# A nanobody against a potato inhibitor I-type protein

The starting design was a 121-residue nanobody (VHH) set against a plant serine protease inhibitor of the potato inhibitor I family. All structures and binding effects described here were inferred by computation, and none was observed experimentally.

Target sequence: MSTICEGKSSWPELVGARGDAAAATIERENPRVDAIVIREGSFVTADFRCDRVRVWVNSNRVVVRPPVIG

Starting nanobody: EVQLVESGGGLVQAGGSLRLSCAASGFTVGDYMTDWYRQAPGKQRVVVASISKRGGTLYSNSVKGRFTISRDNAKNTVYLQMNSLKPEDTAVYYCAAYVMDPSTGIHDKYWGQGTQVTVSS

Predicted complex (target, then binder):
């Protein structure tokens, strides 16, 4: 499947933010995605999806990677 | 306790239809993205359909036009209507959701046990 996802697709400015605040910002800025806050190190599926943004957080719930659609 | 329980699988002739159900407990299905995956023997588990908390749907190219994901919030259940079934649709079908722990704000992924769909020619 060739997939070009609509809207903002990356949030590098959110590294260091709280995960819940980052998720809220992502969903506000792209209403087509569900933002999912996931603990760093969790196993995840290898699929790609235009309707999902994984927000990776450390044990303090701080974003540790740029959130991106996928 | 979060649980997902699939049902509705079985043996069906090519060209036939099945409707899979994913009954949820411990959370409200309308509040979270819910997916159907399938895993054919010897292959990786892959997504076939998804419904977002806003009601948007996504389908893999292999099932688009034949499968329909839907949600019934009153029954707390997500469905996969599978029409025009083909032998290559043979797989174990799994329901999955990321459900947020409200105390932490972190989502954990939950899977059902799977339901077998076998499509004979």
């Amino acid at each position: 499947m060739s997939t070009i996802c609509e809207g903002k697709s990356s949030w590098p400015e959110l590294v260091g933010a709280r995960g819940d605040a980052a998720a809220a910002t992502i969903e506000r800025e792209n209403p087509r995605v569900d933002a999912i806050v996931i603990r760093e190190g969790s196993f995840v599926t290898a699929d790609f999806r235009c309707d999902r943004v994984r927000v990776w957080v450390n044990s303090n719930r701080v974003v540790v990677r740029p959130p991106v659609i996928g | 306790e979060v649980q997902l329980v699939e049902s509705g699988g079985g043996l069906v002739q090519a060209g036939g239809s099945l409707r899979l159900s994913c009954a949820a407990s411990g959370f409200t299905v309308g509040d979270y993205m819910t997916d159907w995956y399938r895993q054919a023997p010897g292959k990786q588990r892959v997504v076939v359909a998804s419904i977002s908390k806003r009601g948007g749907t996504l389908y893999s190219n292999s099932v688009k036009g034949r499968f329909t994901i839907s949600r019934d919030n009153a029954k707390n259940t997500v469905y996969l209507q599978m029409n025009s079934l083909k032998p290559e649709d043979t797989a174990v079908y799994y329901c999955a959701a990321y459900v947020m722990d409200p105390s932490t704000g972190i989502h954990d992924k939950y899977w059902g046990q799977g339901t077998q769909v076998t499509v004979s020619s």

Residues are numbered sequentially along each chain, without an antibody numbering scheme.

All three binding loops met the target. From CDR1, Met33 lay against target Asp34, Arg49, Asp51 and Arg52, while Asp35 formed a salt bridge with target Arg49. From CDR2, Ser50 hydrogen-bonded to that same arginine, and Lys53 and Arg54 paired with Glu27 on a target helix. CDR3 laid Tyr98, Ile106 and His107 along the target strand that carries Ile36, Val37 and Ile38.

## The margins of the interface

The first step changed tyrosine 59 to phenylalanine in CDR2, and the ranking stayed about level. Neither ring had a steady target contact, so the hydroxyl had no evident role there. The starting design remained the current lead.

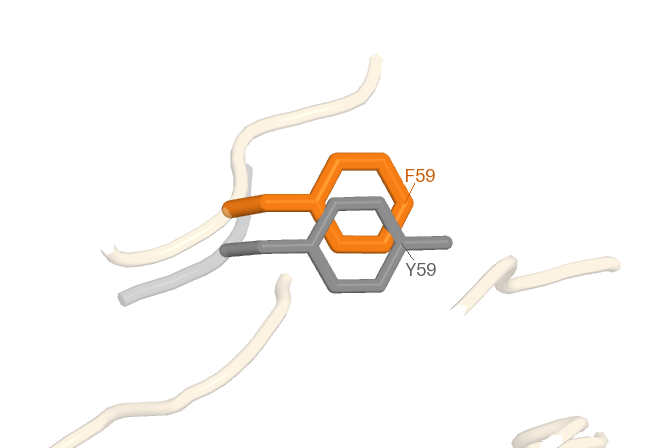
Tyrosine 59 to phenylalanine, with no target residue near enough to draw; close-ups show the old side chain in gray, the new one in orange and target residues in blue. Each close-up shows one of several predicted models, with close polar atoms joined by dashes; the text goes by what most predictions agree on, which may be fewer bonds.

Changing aspartate 108 to alanine in CDR3 left computed binding essentially unchanged. The replacement removed a negative charge, but neither residue engaged the target consistently, and aspartate was retained.

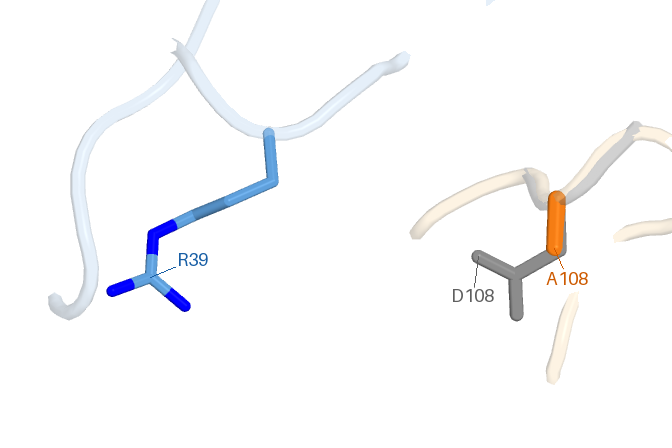
Aspartate 108 to alanine, shown with target Arg39.

With tyrosine 32 to phenylalanine in CDR1, the design ranked higher and became the current lead. Neither residue kept a contact with the target. The only addition elsewhere brought binder Lys109 near the similarly charged target Arg49, so the contacts did not explain the gain.

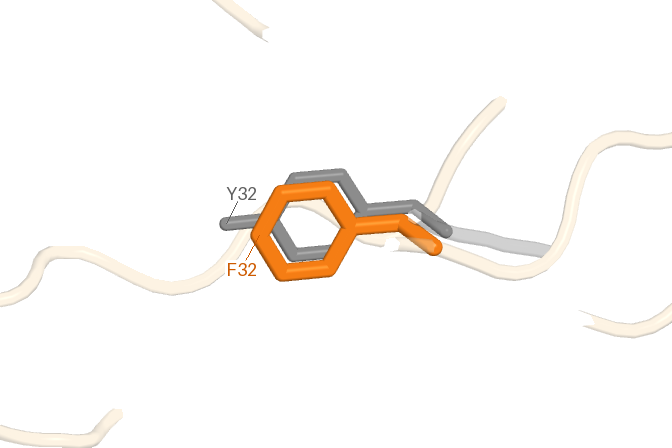
Tyrosine 32 to phenylalanine, with no target residue within drawing distance.

## The charged face around target Asp34 and Glu27

Computed binding went down sharply on changing methionine 33 to histidine in CDR1. In the current lead, methionine rested against target Asp34 and Asp51. Histidine hydrogen-bonded to target Asp34 and Arg49 and leaned on the arginine, but hydrogen bonds disappeared between binder Tyr37 and target Asp47, and between binder Arg54 and the backbone of target Glu27. The rigid ring may have fitted less easily than flexible methionine, unsettling other contacts.

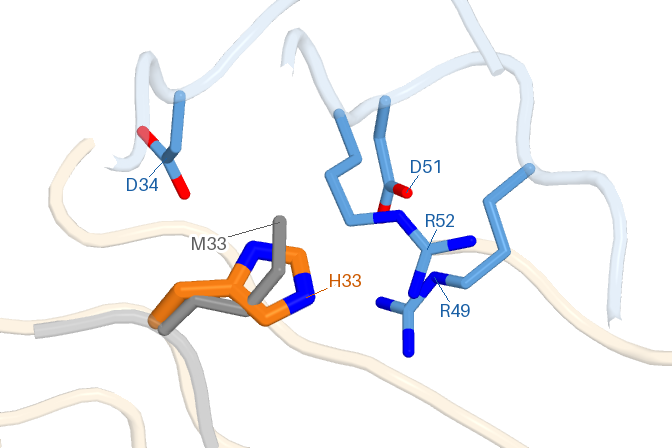
Methionine 33 to histidine among target Asp34, Arg49, Asp51 and Arg52.

The next step, lysine 53 to asparagine in CDR2, came out far behind in the prediction. Lysine had formed a salt bridge with target Glu27 and lain against target Asp34, to which its backbone also hydrogen-bonded. The variant could not be placed reliably on the target. Short, neutral asparagine probably lacked the reach and charge for this acidic patch.

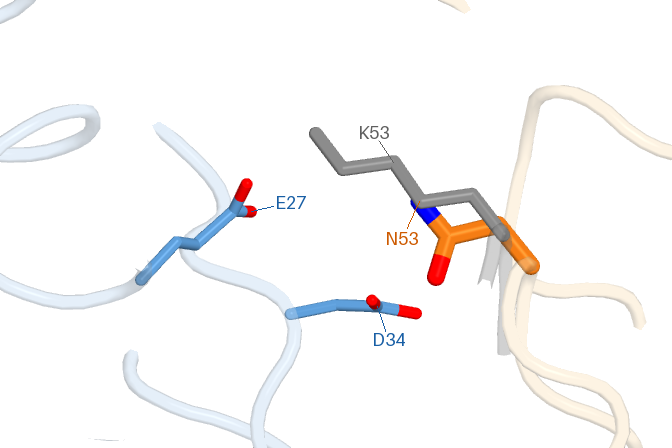
Lysine 53 to asparagine, with target Glu27 and Asp34.

## CDR3 along the target strand

For threonine 104 to glutamine in CDR3, the predicted effect was strongly negative. The threonine backbone had hydrogen-bonded to target Arg61, whereas the variant had no dependable binding arrangement. Because that bond did not involve the side chain, the loss may have reflected a change in loop shape or too little room for glutamine.

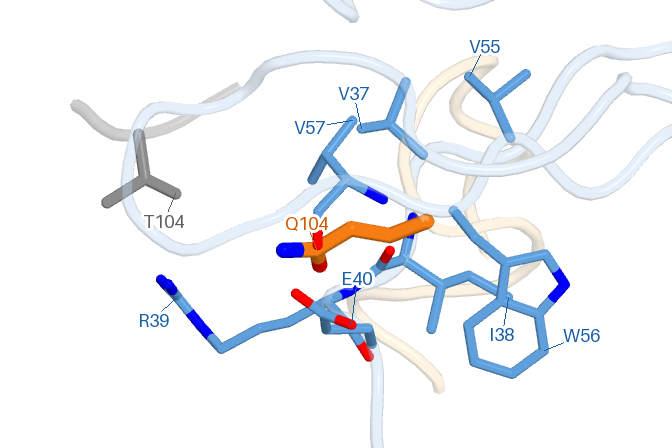
Threonine 104 to glutamine, overlaid on the earlier design's pose near target Val37, Ile38, Arg39 and Val57.

Histidine 107 to arginine, in the same loop, ranked far lower. Histidine had nestled against target Ile36 and Val37 and hydrogen-bonded to the Val37 backbone through both its main chain and its ring. With arginine, the modelled placement was uncertain. A long, charged side chain was probably a poor substitute for a compact ring at the strand edge.

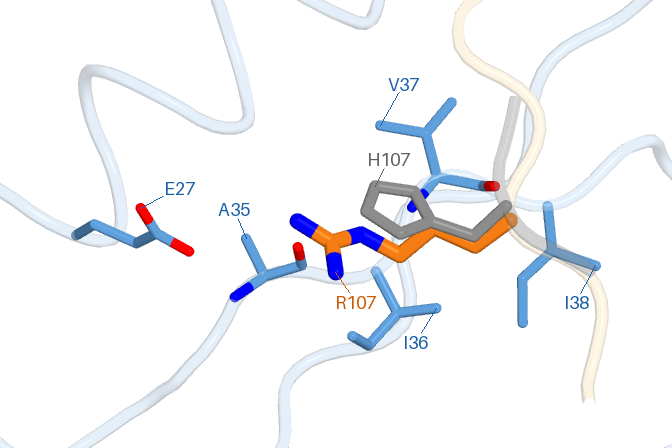
Histidine 107 to arginine, overlaid on the earlier design's pose beside target Glu27, Ala35, Ile36, Val37 and Ile38.

## From the target helix to its neighbouring strands

Changing lysine 53 to glutamate in CDR2 sent computed binding steeply down. No trustworthy complex emerged, but a carboxylate in lysine's place would have faced target Glu27 and Asp34 and presumably been repelled. Since neutral asparagine had also fared badly, losing lysine's own interactions seemed costly even without repulsion.

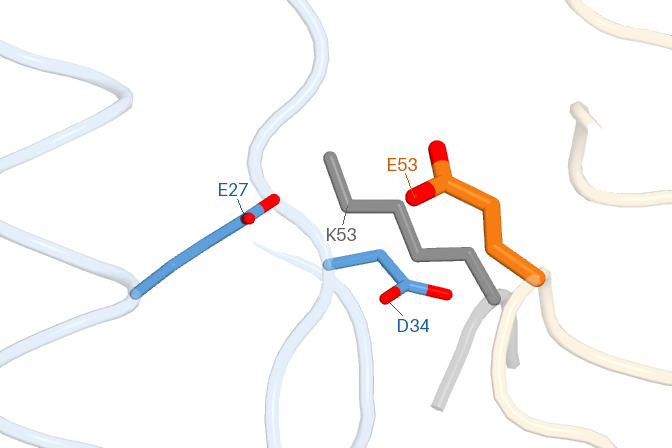
Lysine 53 to glutamate, with target Glu27 and Asp34.

Tyrosine 98 to phenylalanine in CDR3 ranked lower than the current lead. Both rings touched target Ile36. Elsewhere, binder Tyr37 and Arg54 lost their hydrogen bonds to target Asp47 and the Glu27 backbone, respectively, and binder Leu58 parted from target Asp51. The hydroxyl may have helped seat the nanobody, although the local contacts did not show how.

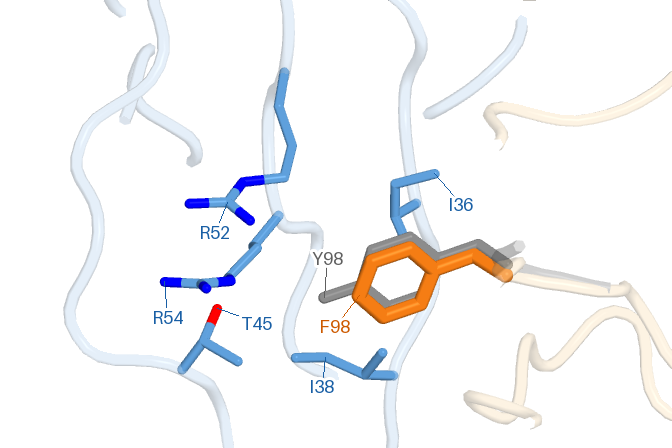
Tyrosine 98 to phenylalanine, with target Ile36, Ile38, Thr45, Arg52 and Arg54.

The predicted effect of methionine 33 to asparagine in CDR1 was negative. Asparagine only grazed target Asp34 and no longer reached Asp51. Contacts appeared elsewhere, including a salt bridge from binder Asp108 to target Arg39, but binder Tyr37, Lys53 and Arg54 lost hydrogen bonds. Together with the histidine result, this suggested a need for flexible, nonpolar bulk despite the charged surroundings.

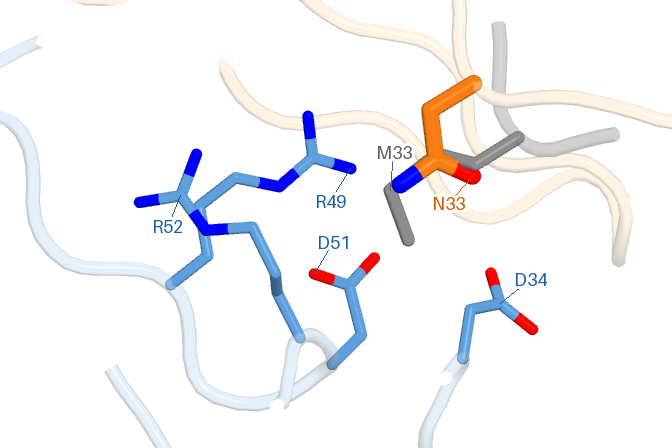
Methionine 33 to asparagine among target Asp34, Arg49, Asp51 and Arg52.

## The target's Arg49 loop and hydrophobic patch

Serine 50 to threonine in CDR2 came out far behind in the prediction. Serine had hydrogen-bonded to target Arg49 and Asp51. Threonine kept the arginine bond and pressed against that residue, but lost the aspartate bond, while binder Ile106 lost touch with target Ile38. The added methyl group may have crowded a closely fitted polar site.

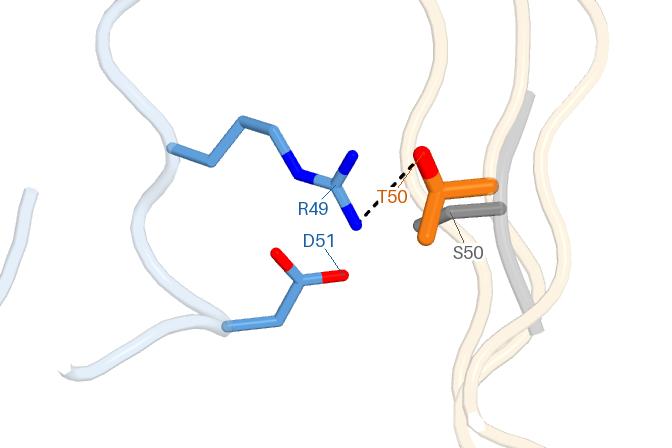
Serine 50 to threonine, with target Arg49 and Asp51.

A large drop in computed binding followed the change of isoleucine 106 to aspartate in CDR3. Isoleucine had covered target Ile38 and Val57, whereas aspartate formed a salt bridge with target Arg61. The new ion pair apparently could not repay the loss of hydrophobic packing.

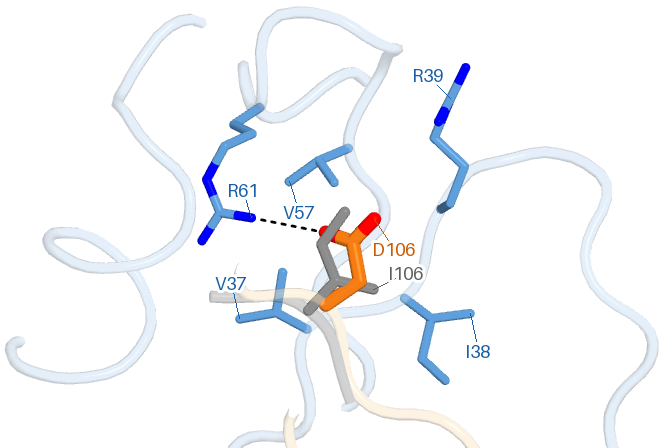
Isoleucine 106 to aspartate, with target Val37, Ile38, Arg39, Val57 and Arg61.

Histidine 107 to leucine in CDR3 ranked much lower. Where histidine had fitted against target Ile36 and Val37, leucine yielded no convincing bound structure. Leucine offers nonpolar surface but cannot hydrogen-bond through its side chain. Taken with the arginine result, this suggested that histidine's shape and hydrogen bonding mattered together. The current lead still carried only the Phe32 replacement.

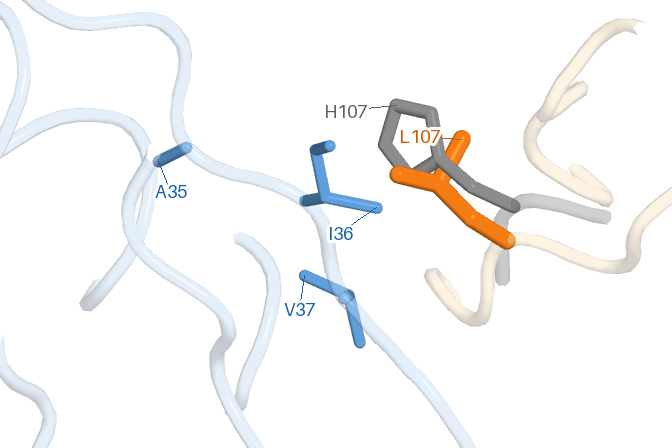
Histidine 107 to leucine beside target Ala35, Ile36 and Val37.

## Around target Arg49 and Asp51

Computed binding went up with aspartate 35 to serine in CDR1, and this replacement joined Phe32 in the current lead. A salt bridge to target Arg49 became a hydrogen bond to the same residue. A neutral hydroxyl is generally less costly to remove from water than a carboxylate, but the contacts alone did not explain the gain.

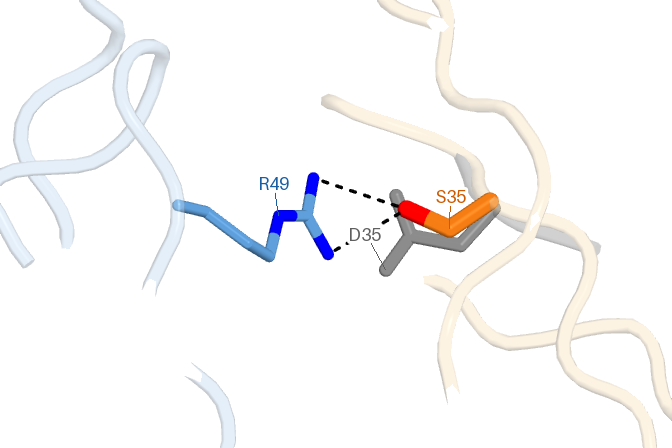
Aspartate 35 to serine, with target Arg49.

Serine 52 to isoleucine in CDR2 came out ahead in the prediction and was also carried forward. Serine had merely brushed target Asp34, while isoleucine lay against target Arg32, Val33, Asp34 and Asp51. Binder Met33 also gained contact with target Arg49, although binder Arg54 lost hydrogen bonds to the backbone of target Pro31 and Val33. Filling underused space probably outweighed those losses.

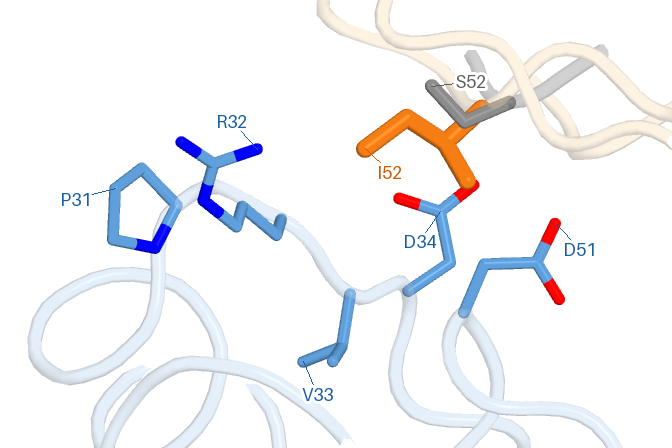
Serine 52 to isoleucine, with target Pro31, Arg32, Val33, Asp34 and Asp51.

Returning serine 35 to aspartate, now with Ile52 present, made little difference to the ranking, and the current lead kept serine. The hydrogen bond to target Arg49 became a salt bridge again. Serine's earlier advantage therefore seemed to depend on its surroundings, and either residue could partner the arginine.

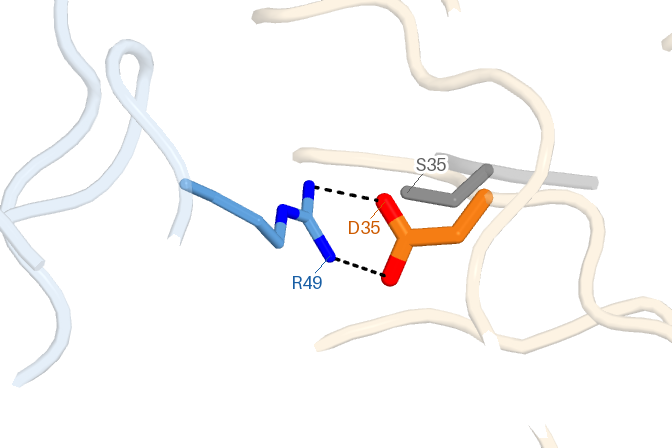
Serine 35 to aspartate, with target Arg49.

## The interface as a whole

The best design overall combined Phe32, Ser35 and Ile52. It ranked far higher than the starting design, and its interface was predicted with confidence.

Final nanobody: EVQLVESGGGLVQAGGSLRLSCAASGFTVGDFMTSWYRQAPGKQRVVVASIIKRGGTLYSNSVKGRFTISRDNAKNTVYLQMNSLKPEDTAVYYCAAYVMDPSTGIHDKYWGQGTQVTVSS

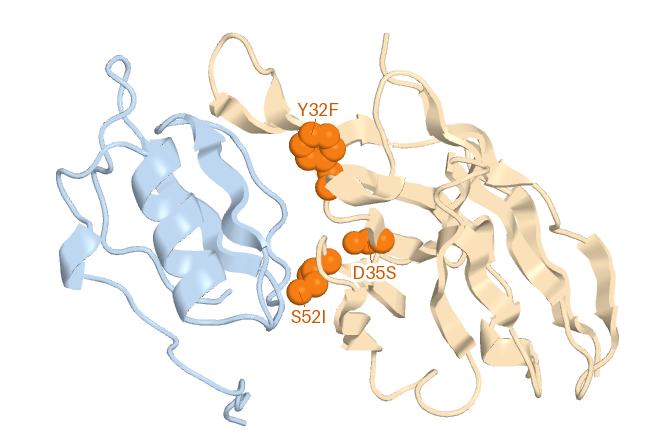
The final complex, with the target in pale blue, the binder in pale orange and the side chains changed from the start as orange spheres.

Along the target's hydrophobic strand, the predictions favored a binder with nonpolar Ile106, His107 bonded to the strand backbone, Tyr98 with its hydroxyl intact and compact Thr104 nearby. Across the charged face, they favored long, positive Lys53 opposite target Glu27, with Met33 and Ile52 supplying nonpolar bulk. Target Arg49 was best matched by a small serine at binder position 50 and, once Ile52 was present, either serine or aspartate at 35. Phenylalanine was preferred at binder position 32 for reasons the contacts left open.

The predictions argued against removing or reversing the charge at binder position 53, putting histidine or asparagine at 33 or aspartate at 106, enlarging 50 or 104, and exchanging His107 for arginine or leucine. They favored filling available space while preserving the existing fit, and did not reward new polar bonds gained at the expense of established packing.